User: The target is Arabidopsis thaliana homoarginine-6-hydroxylase 2-ODD-C23.2.

Target sequence: MVIYHRKVVFTYVRAKRFYHFLNIEMVTDFKSLLPVIDISPLLAKCDDFDMAEDAGVVEVVGKLDRACRDVGFFYVIGHGISDDLINKVKEMTHQFFELPYEEKLKIKITPTAGYRGYQRIGVNFTSGKQDMHEAIDCYREFKQGKHGDIGKVLEGPNQWPGNPQEYKDLMEKYIKLCTDLSRNILRGISLALGGSPYEFEGKMLRDPFWVMRIIGYPGVNQENVIGCGAHTDYGLLTLINQDDDKTALQVKNVDGDWIPAIPIPGSFICNIGDMLTILSNGVYQSTLHKVINNSPKYRVCVAFFYETNFEAEVEPLDIFKEKHPRKETSQVAKRVVYGQHLINKVLTTFANLVENS

Starting minibinder: DERVKRLIELAEELLKEAEELIKNGDLEEAIKLAEWLLLEVKYLIFMARMLMEQGDLEAARRLLQLATELINLAQEIVDLALKLNPDSEEAKRLLEEVKKLIDRLEQLLEEIKN

In silico complex, binder last:
Amino acid sequence: MVIYHRKVVFTYVRAKRFYHFLNIEMVTDFKSLLPVIDISPLLAKCDDFDMAEDAGVVEVVGKLDRACRDVGFFYVIGHGISDDLINKVKEMTHQFFELPYEEKLKIKITPTAGYRGYQRIGVNFTSGKQDMHEAIDCYREFKQGKHGDIGKVLEGPNQWPGNPQEYKDLMEKYIKLCTDLSRNILRGISLALGGSPYEFEGKMLRDPFWVMRIIGYPGVNQENVIGCGAHTDYGLLTLINQDDDKTALQVKNVDGDWIPAIPIPGSFICNIGDMLTILSNGVYQSTLHKVINNSPKYRVCVAFFYETNFEAEVEPLDIFKEKHPRKETSQVAKRVVYGQHLINKVLTTFANLVENS
Amino acid sequence: DERVKRLIELAEELLKEAEELIKNGDLEEAIKLAEWLLLEVKYLIFMARMLMEQGDLEAARRLLQLATELINLAQEIVDLALKLNPDSEEAKRLLEEVKKLIDRLEQLLEEIKN
């Protein structure tokens, strides 16, 4: 019994009177808040063949449906990934970015490194505007020749920092956990769309590619410094692990307003991407978001992008065309070859890096 | 209808891939394929239950029969993997999943009879 720990806290689960007060304020600021979804009931049942009928899963699925129809961004709690691991990922990333520039350049992005590696501050542009961040670009590794001529440019191992020494092992463990978490969230999203749990695990989706961007945002003494310009994510689902002491991520809601994604310690921020928009037959729309930095403190953000299979030709899934039919004059989702788009983006980004060095 | 036909085609492709991998002795890829076979079995079971609720018992029975074929191949791969590496935690997990899915298939096939 924890009745002795009743406090006025910023969580909605602690007090009915406090909840009522927050409800009044939330009605006036409803457009300014992202949903918080405890997915632990989903995770407890996501491997069970009867998961779709579980009352806890049904409740989580309803929350996922509302979040994805509305803003397309939400906090994930109850995800089962330890706070220690989440924090070590950020701590070791801080340690790497604190190294002298010459040390970070030892793993610089090059064509011979498969376009994997470190990018210095100020060489990335989004929509023609300079992004004030540094990064490490990582991609799923695959055997030579697996993805034909298109995939050749991205062949080879990721360039992991050697300092801190344990960085590679930590990040590979983290990637495995994020891959599993993303798959399980997508089972909930599949149910939310009215499909089976497994609609995002079909032949062209069940061996997903992934991208990881490990991002450092320098501290600034100015207001409204662009850390990352406005964009949507290309894949299915993004998991964001960020420092929790300053708000910099902004999300465009359905009314066209930019709302802050205030960090919640121990959570992931999760959002849907362009491929999910296509696969869902437009029911869920990927969401514009940007990073605007106003803090004098250095910030780390580790973004994990869960994608389709590299070779996937992406079009609306038949079940979602049936359940969510669109008018003939509606925007028809283009048939998109994921790997081809990824490679084009990688080559364009690198050409811009070279031009602006 | 068209969706059921596509599911049958996909299951037949997986069946051919599994048979070829076992024939060639590529055990690591075969274990990975066993995981995907079990995933497809789960999908077929879900679709079969939808068809049963709609009253299309003939289509549901066909999907469950395909699921049975896929799970038998997955079991063969898992049994081979355990014979070659009895300590494989992945193969042990897959074996338990196979047993659960067999029980579920038998239950659904009995429900169709009634």

All structures and binding outcomes here are computational predictions, and none has been measured.

What happens when the binder takes Leu10Phe, Leu33Ala and Met47Leu?

Reply: The modelled interaction gets slightly weaker, so the starting sequence remains the working design. Phe10, in the binder's first helix, rests against target Lys203 as leucine does. Positions 33 and 47, in the second helix, make no lasting contact before or after. Binder Lys32 loses its salt bridge to target Asp207, but no single mutation can be blamed.

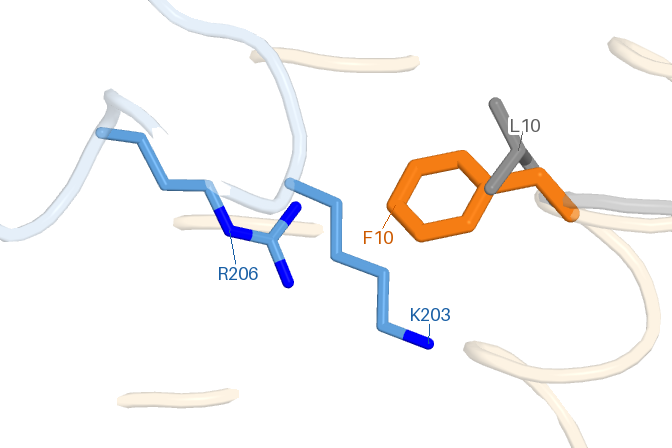
Leu10Phe, with the old side chain in gray, the new one in orange, and target Lys203 and Arg206 in blue. Throughout, dashed lines are the polar contacts of just the one model drawn; the text follows the consensus of the predictions, so the two can differ.

User: What about Leu10Ala, Leu33Ala and Leu101Ala?

Reply: The modelled interaction gets much stronger, and this variant becomes the working design. Ala10 gives up the contact with target Lys203, and position 33 stays off the interface. In the fourth helix, Leu101 only grazes target Phe49, whereas Ala101 sits against it, joined by binder Lys42 and Ile45. The smaller side chain may let the ring settle between the helices, though the three mutations share the credit.

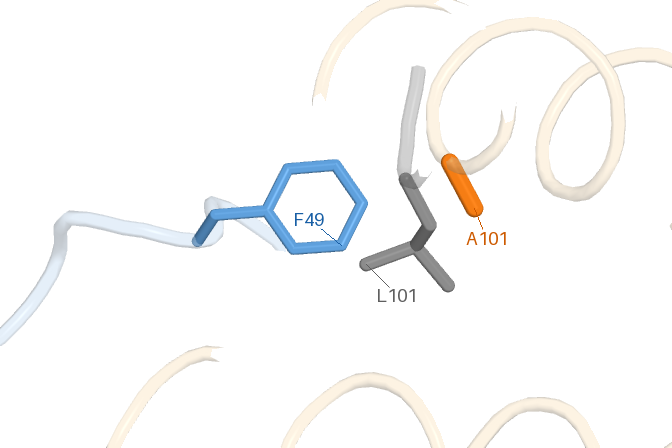
Leu101Ala beside target Phe49.

User: How do Ala10Leu, Met47Leu and Ala101Leu fare?

Reply: They make the modelled interaction much weaker and are dropped. Leu10 regains target Lys203, but Leu101 only brushes target Phe49, and binder Ile45 loses that ring. Poorer packing plausibly outweighs a new salt bridge from binder Asp26 to target Lys143.

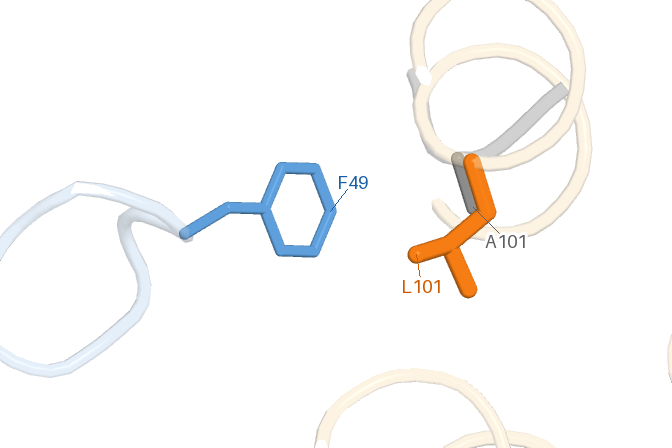
Ala101Leu with target Phe49.

User: And Ala10Trp with Met47Leu and Ala101Leu?

Reply: Again the modelled interaction is much weaker, and the working design stands. Trp10 lies against target Gly202 and Lys203, Leu101 keeps contact with target Phe49, and binder Lys32 moves away from the similarly charged target Arg140. These contacts do not explain the loss.

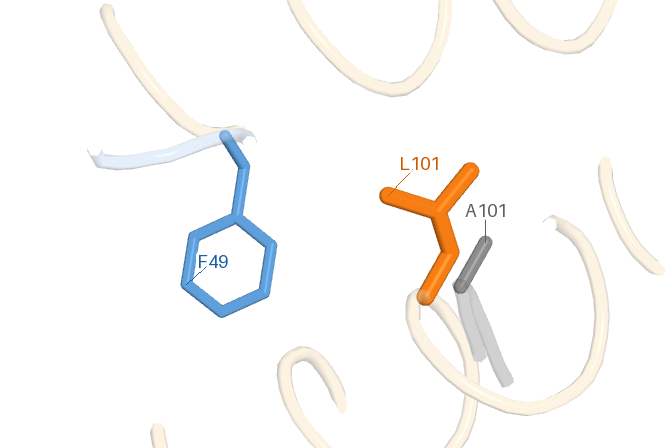
Ala101Leu near target Phe49.

User: What do Ala30Leu, Met47Glu and Ala101Leu do?

Reply: The modelled interaction is about the same, so none is kept. Position 30 stays off the target, while Glu47 brings its negative charge near target Glu199. Leu101 contacts target Phe49, binder Lys42 loses it, and binder Asp26 pairs with target Lys143. Leucine at 101 is thus tolerated here, which suggests that the two large losses also involve position 10 or Met47Leu.

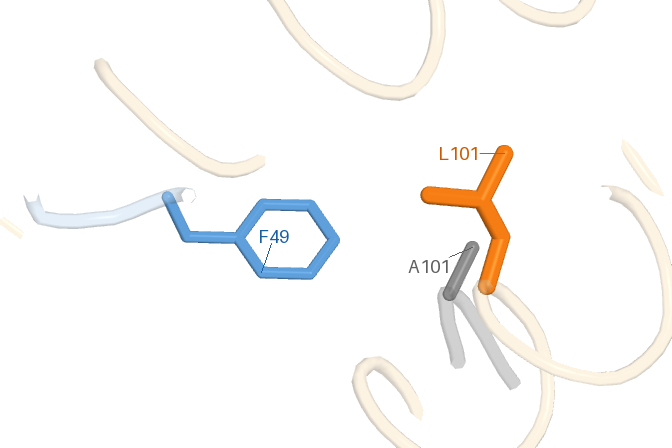
Ala101Leu and the ring of target Phe49.

User: What comes of Glu12Arg, Met47Tyr and Leu80Ala?

Reply: A slightly stronger modelled interaction, and all three enter the working design. Where methionine has no stable partner, Tyr47 lies against target Ser196 and Ile319 and hydrogen-bonds to target Glu199. A ring tipped with a hydroxyl suits such a partly polar patch. Positions 12 and 80 make no contact, so tyrosine is the likeliest contributor, although it is not tested alone. Binder Glu17 and Asp26 also gain salt bridges to target Arg206 and Lys143, respectively.

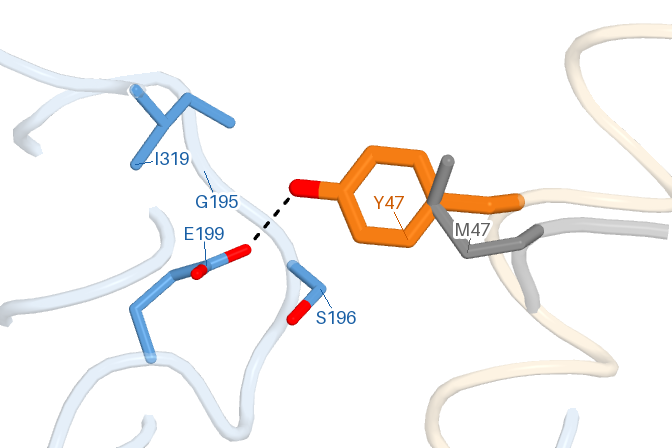
Met47Tyr among target Gly195, Ser196, Glu199 and Ile319.

User: What about Glu13Lys alone?

Reply: The modelled interaction hardly changes, and Glu13 stays. The mutation replaces a salt bridge to target Lys203 with neighboring positive charges, and binder Arg6 loses its pairing with target Asp318. Both look unfavorable, so the outcome suggests that these first-helix bridges are dispensable.

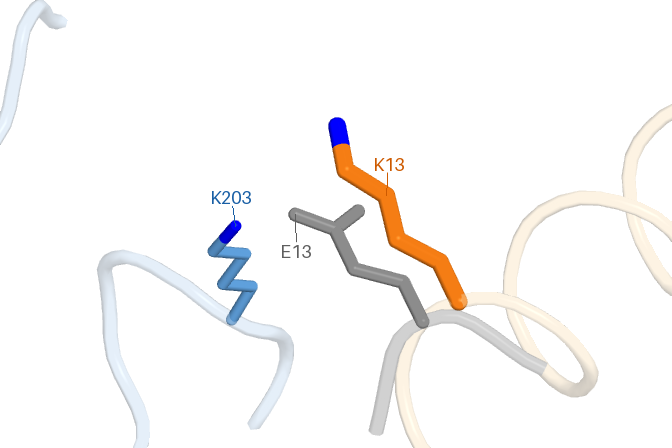
Glu13Lys next to target Lys203.

User: How does a variant with Glu2Pro, Leu7Phe and Leu39Ile do?

Reply: It leaves the modelled interaction about level and is set aside. Positions 2 and 7 do not engage the target. Ile39, in the second helix, meets target Tyr198 and Glu201 as leucine does. Binder Leu14 and Trp36 gain contacts with target Arg206, while binder Tyr43 loses its hold on target Glu199, perhaps an even trade.

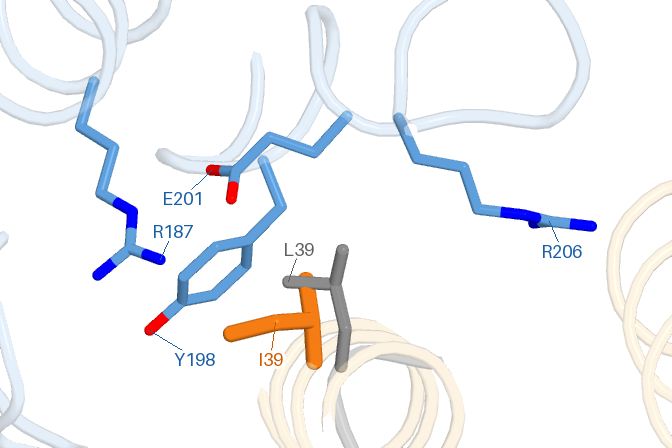
Leu39Ile with target Arg187, Tyr198, Glu201 and Arg206.

User: And Ala10Arg with Ile45Phe?

Reply: The modelled interaction gets slightly stronger, and both are carried forward. Arg10 reaches just far enough to brush target Tyr198, Glu201 and Gly202. Phe45, in the second helix, keeps isoleucine's contact with target Phe49, now ring against ring, and that target residue exchanges binder Ala101 for Lys100 as a neighbor. Aromatic packing may help, but its effect cannot be separated from the arginine's.

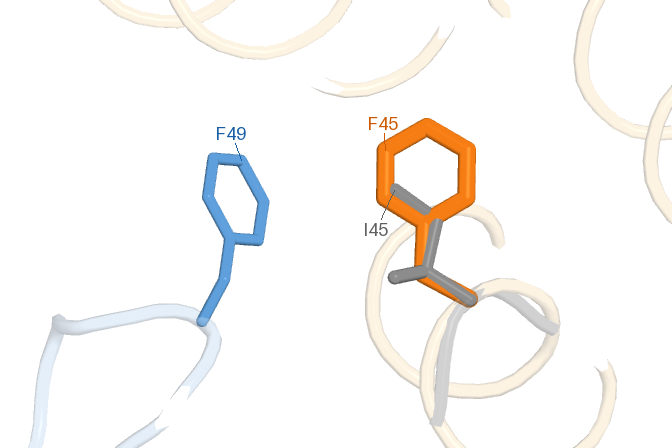
Ile45Phe beside target Phe49.

User: What happens with Leu39Ile and Glu40Asp?

Reply: There is no clear change in the modelled interaction, so neither is adopted. Ile39 keeps leucine's partners. Asp40 forms a salt bridge to target Arg206 that Glu40 lacks here, but binder Glu17 loses its own bridge to that arginine.

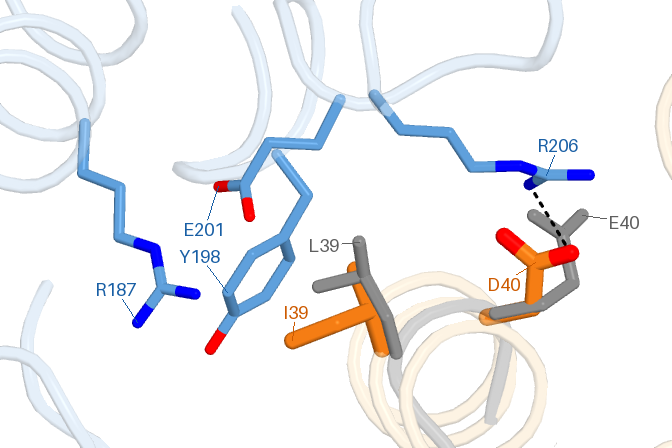
Leu39Ile and Glu40Asp with target Arg187, Tyr198, Glu201 and Arg206.

User: And Glu40Asp by itself?

Reply: The modelled interaction again holds about steady, and Glu40 remains. Asp40 takes over target Arg206, while binder Glu17 switches to target Lys203 in place of binder Glu13. The charges seem to swap partners without a net benefit.

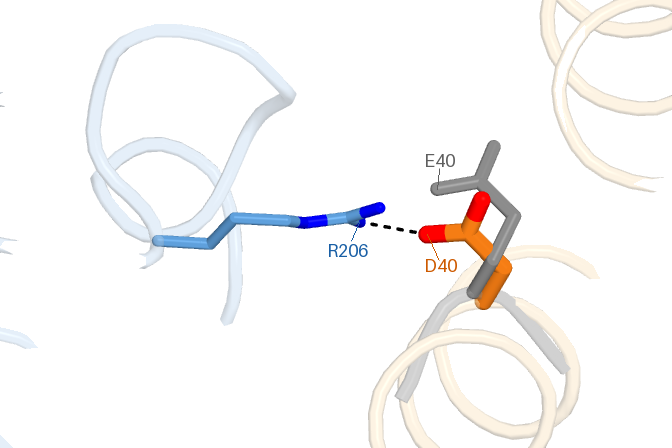
Glu40Asp near target Arg206.

User: What does Asn24Glu do?

Reply: It makes little difference to the modelled interaction and is not kept. Neither side chain engages the target from this spot in the first helix. Elsewhere, binder Glu17 gains a bridge to target Lys203 and binder Asp26 loses one to target Lys143, among shifts that may cancel.

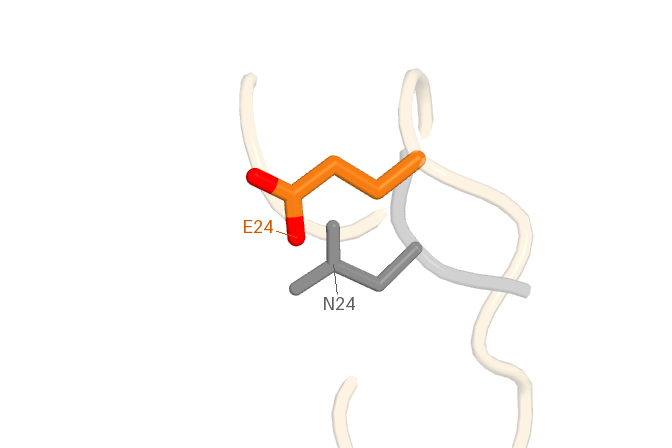
Asn24Glu, with no target residue near enough to show.

User: How about Arg49His?

Reply: The modelled interaction is essentially unchanged, so Arg49 stays. Its salt bridge from the second helix to target Glu53 becomes a hydrogen bond from histidine. Either kind of polar partner appears acceptable to that carboxylate.

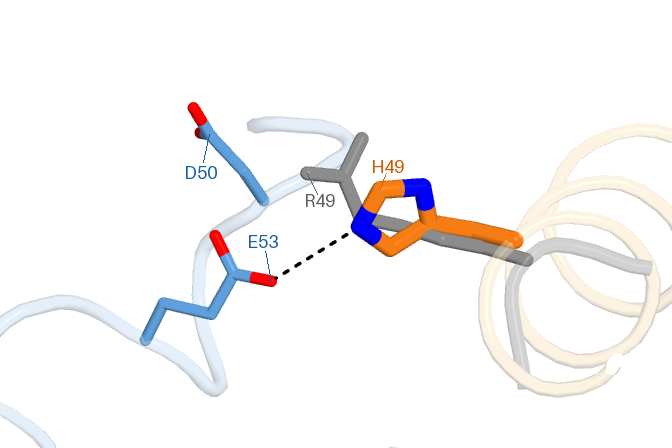
Arg49His with target Asp50 and Glu53.

User: What does Leu39Ile do on its own?

Reply: The modelled interaction gets slightly stronger, and Ile39 joins the working design. It still touches target Tyr198 and Glu201, but branching closer to the backbone may adjust the local fit. Binder Arg10 now hydrogen-bonds to the backbone of target Tyr198 and rests against target Gly202, though it also nears the positive target Arg206. The benefit is small and does not show in the two variants that combine Ile39 with other mutations.

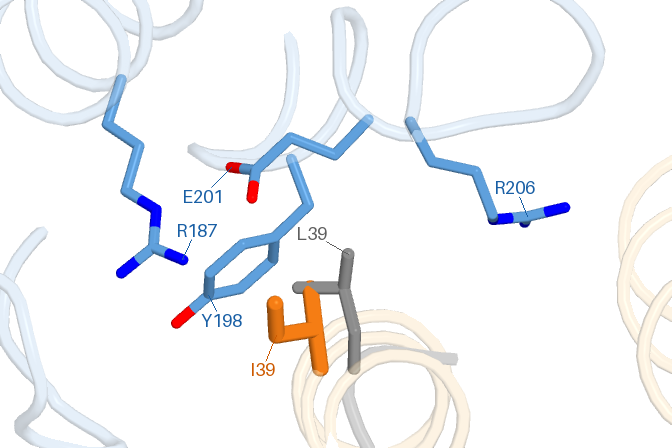
Leu39Ile amid target Arg187, Tyr198, Glu201 and Arg206.

User: What about Ala30Leu and Glu53Lys?

Reply: The modelled interaction stays about where it is, and so does the working design. Position 30 still makes no contact. Binder Glu53 sits near the target's own Glu53, and lysine turns that repulsion into a salt bridge. This brings no evident gain, possibly because water screens charges at the edge of an interface.

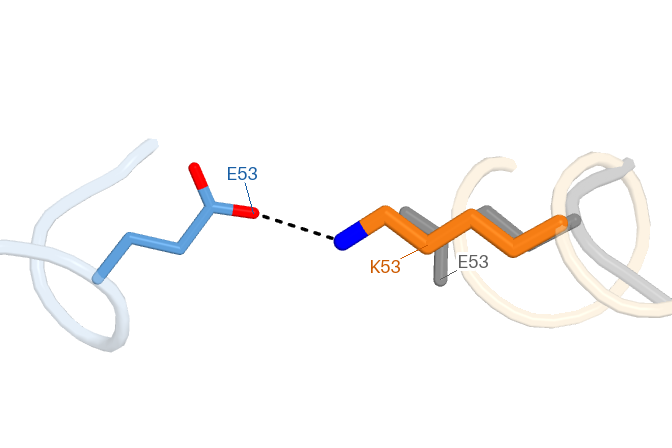
Binder mutation Glu53Lys opposite target Glu53.

User: And Glu35Asp?

Reply: The modelled interaction is much the same, and the mutation is left out. Shortening this acidic side chain in the second helix neither makes nor breaks a target contact.

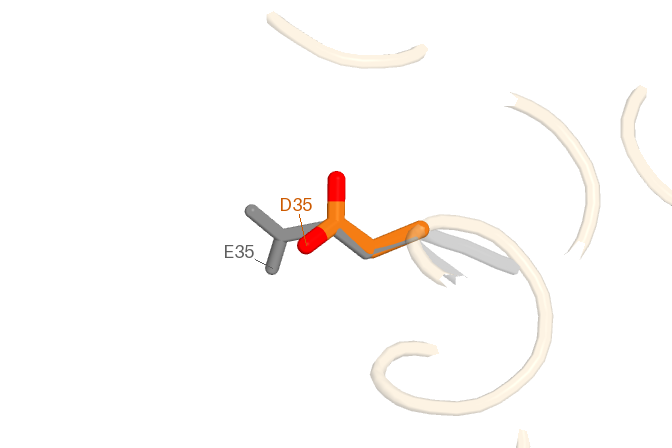
Glu35Asp, with no target residue in drawing range.

User: How do Leu7Phe and Glu9Arg fare?

Reply: They leave the modelled interaction about equal and are not retained. Neither first-helix position contacts the target before or after. Binder Arg3 and Arg6 lose salt bridges to target Glu322 and Asp318, respectively, again suggesting that these pairs contribute little.

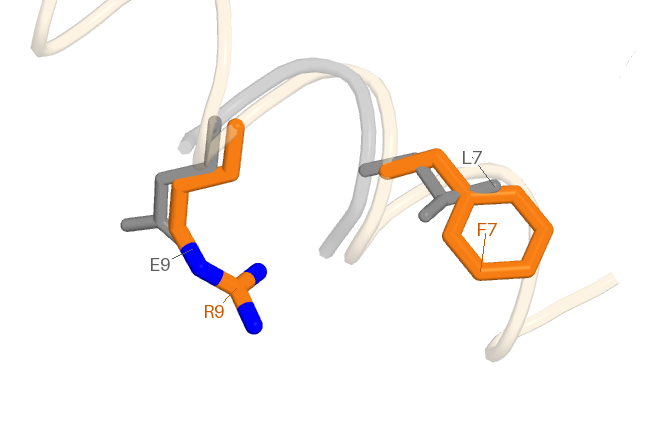
Leu7Phe and Glu9Arg, with no target residue close enough to appear.

User: Which design is best overall?

Reply: The working design with Leu10Arg, Glu12Arg, Leu33Ala, Leu39Ile, Ile45Phe, Met47Tyr, Leu80Ala and Leu101Ala relative to the start. Its modelled interaction is much stronger than the starting binder's, and its interface is predicted with confidence.

Its sequence: DERVKRLIERARELLKEAEELIKNGDLEEAIKAAEWLLIEVKYLFFYARMLMEQGDLEAARRLLQLATELINLAQEIVDAALKLNPDSEEAKRLLEEVKKAIDRLEQLLEEIKN

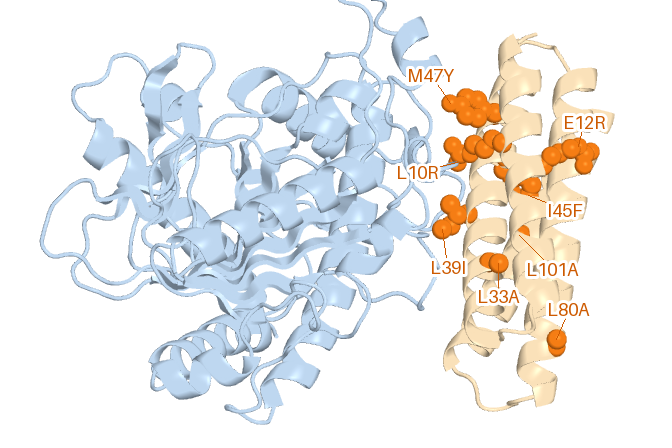
The whole final complex, with the target in pale blue, the binder in pale orange and side chains that differ from the start as orange spheres.

User: What does this target want from a binder?

Reply: The predictions favor close packing around target Phe49, supplied by binder Phe45 and the long side chains of Lys42, Lys100 and Arg104, with a small alanine at 101. The second helix carries most of the remaining interface: branched Ile39 and aromatic Tyr43 against target Tyr198, Trp36 against target Arg206 and Asp207, and Phe46 against target Ser196 and Pro197. Of these, the aromatics at 36, 43 and 46 are never varied, so their importance is inferred from contacts alone. The favored designs also have tyrosine at 47, reaching target Glu199, and alanine or flexible arginine at 10.

The predictions disfavor a large hydrophobic residue at 10 combined with leucine at 47, a pairing found in every weaker variant, with the largest losses when leucine also returns at 101. They give little reward for adding or rearranging salt bridges, and favor attention to the fit around target Phe49 and the loop bearing target Tyr198.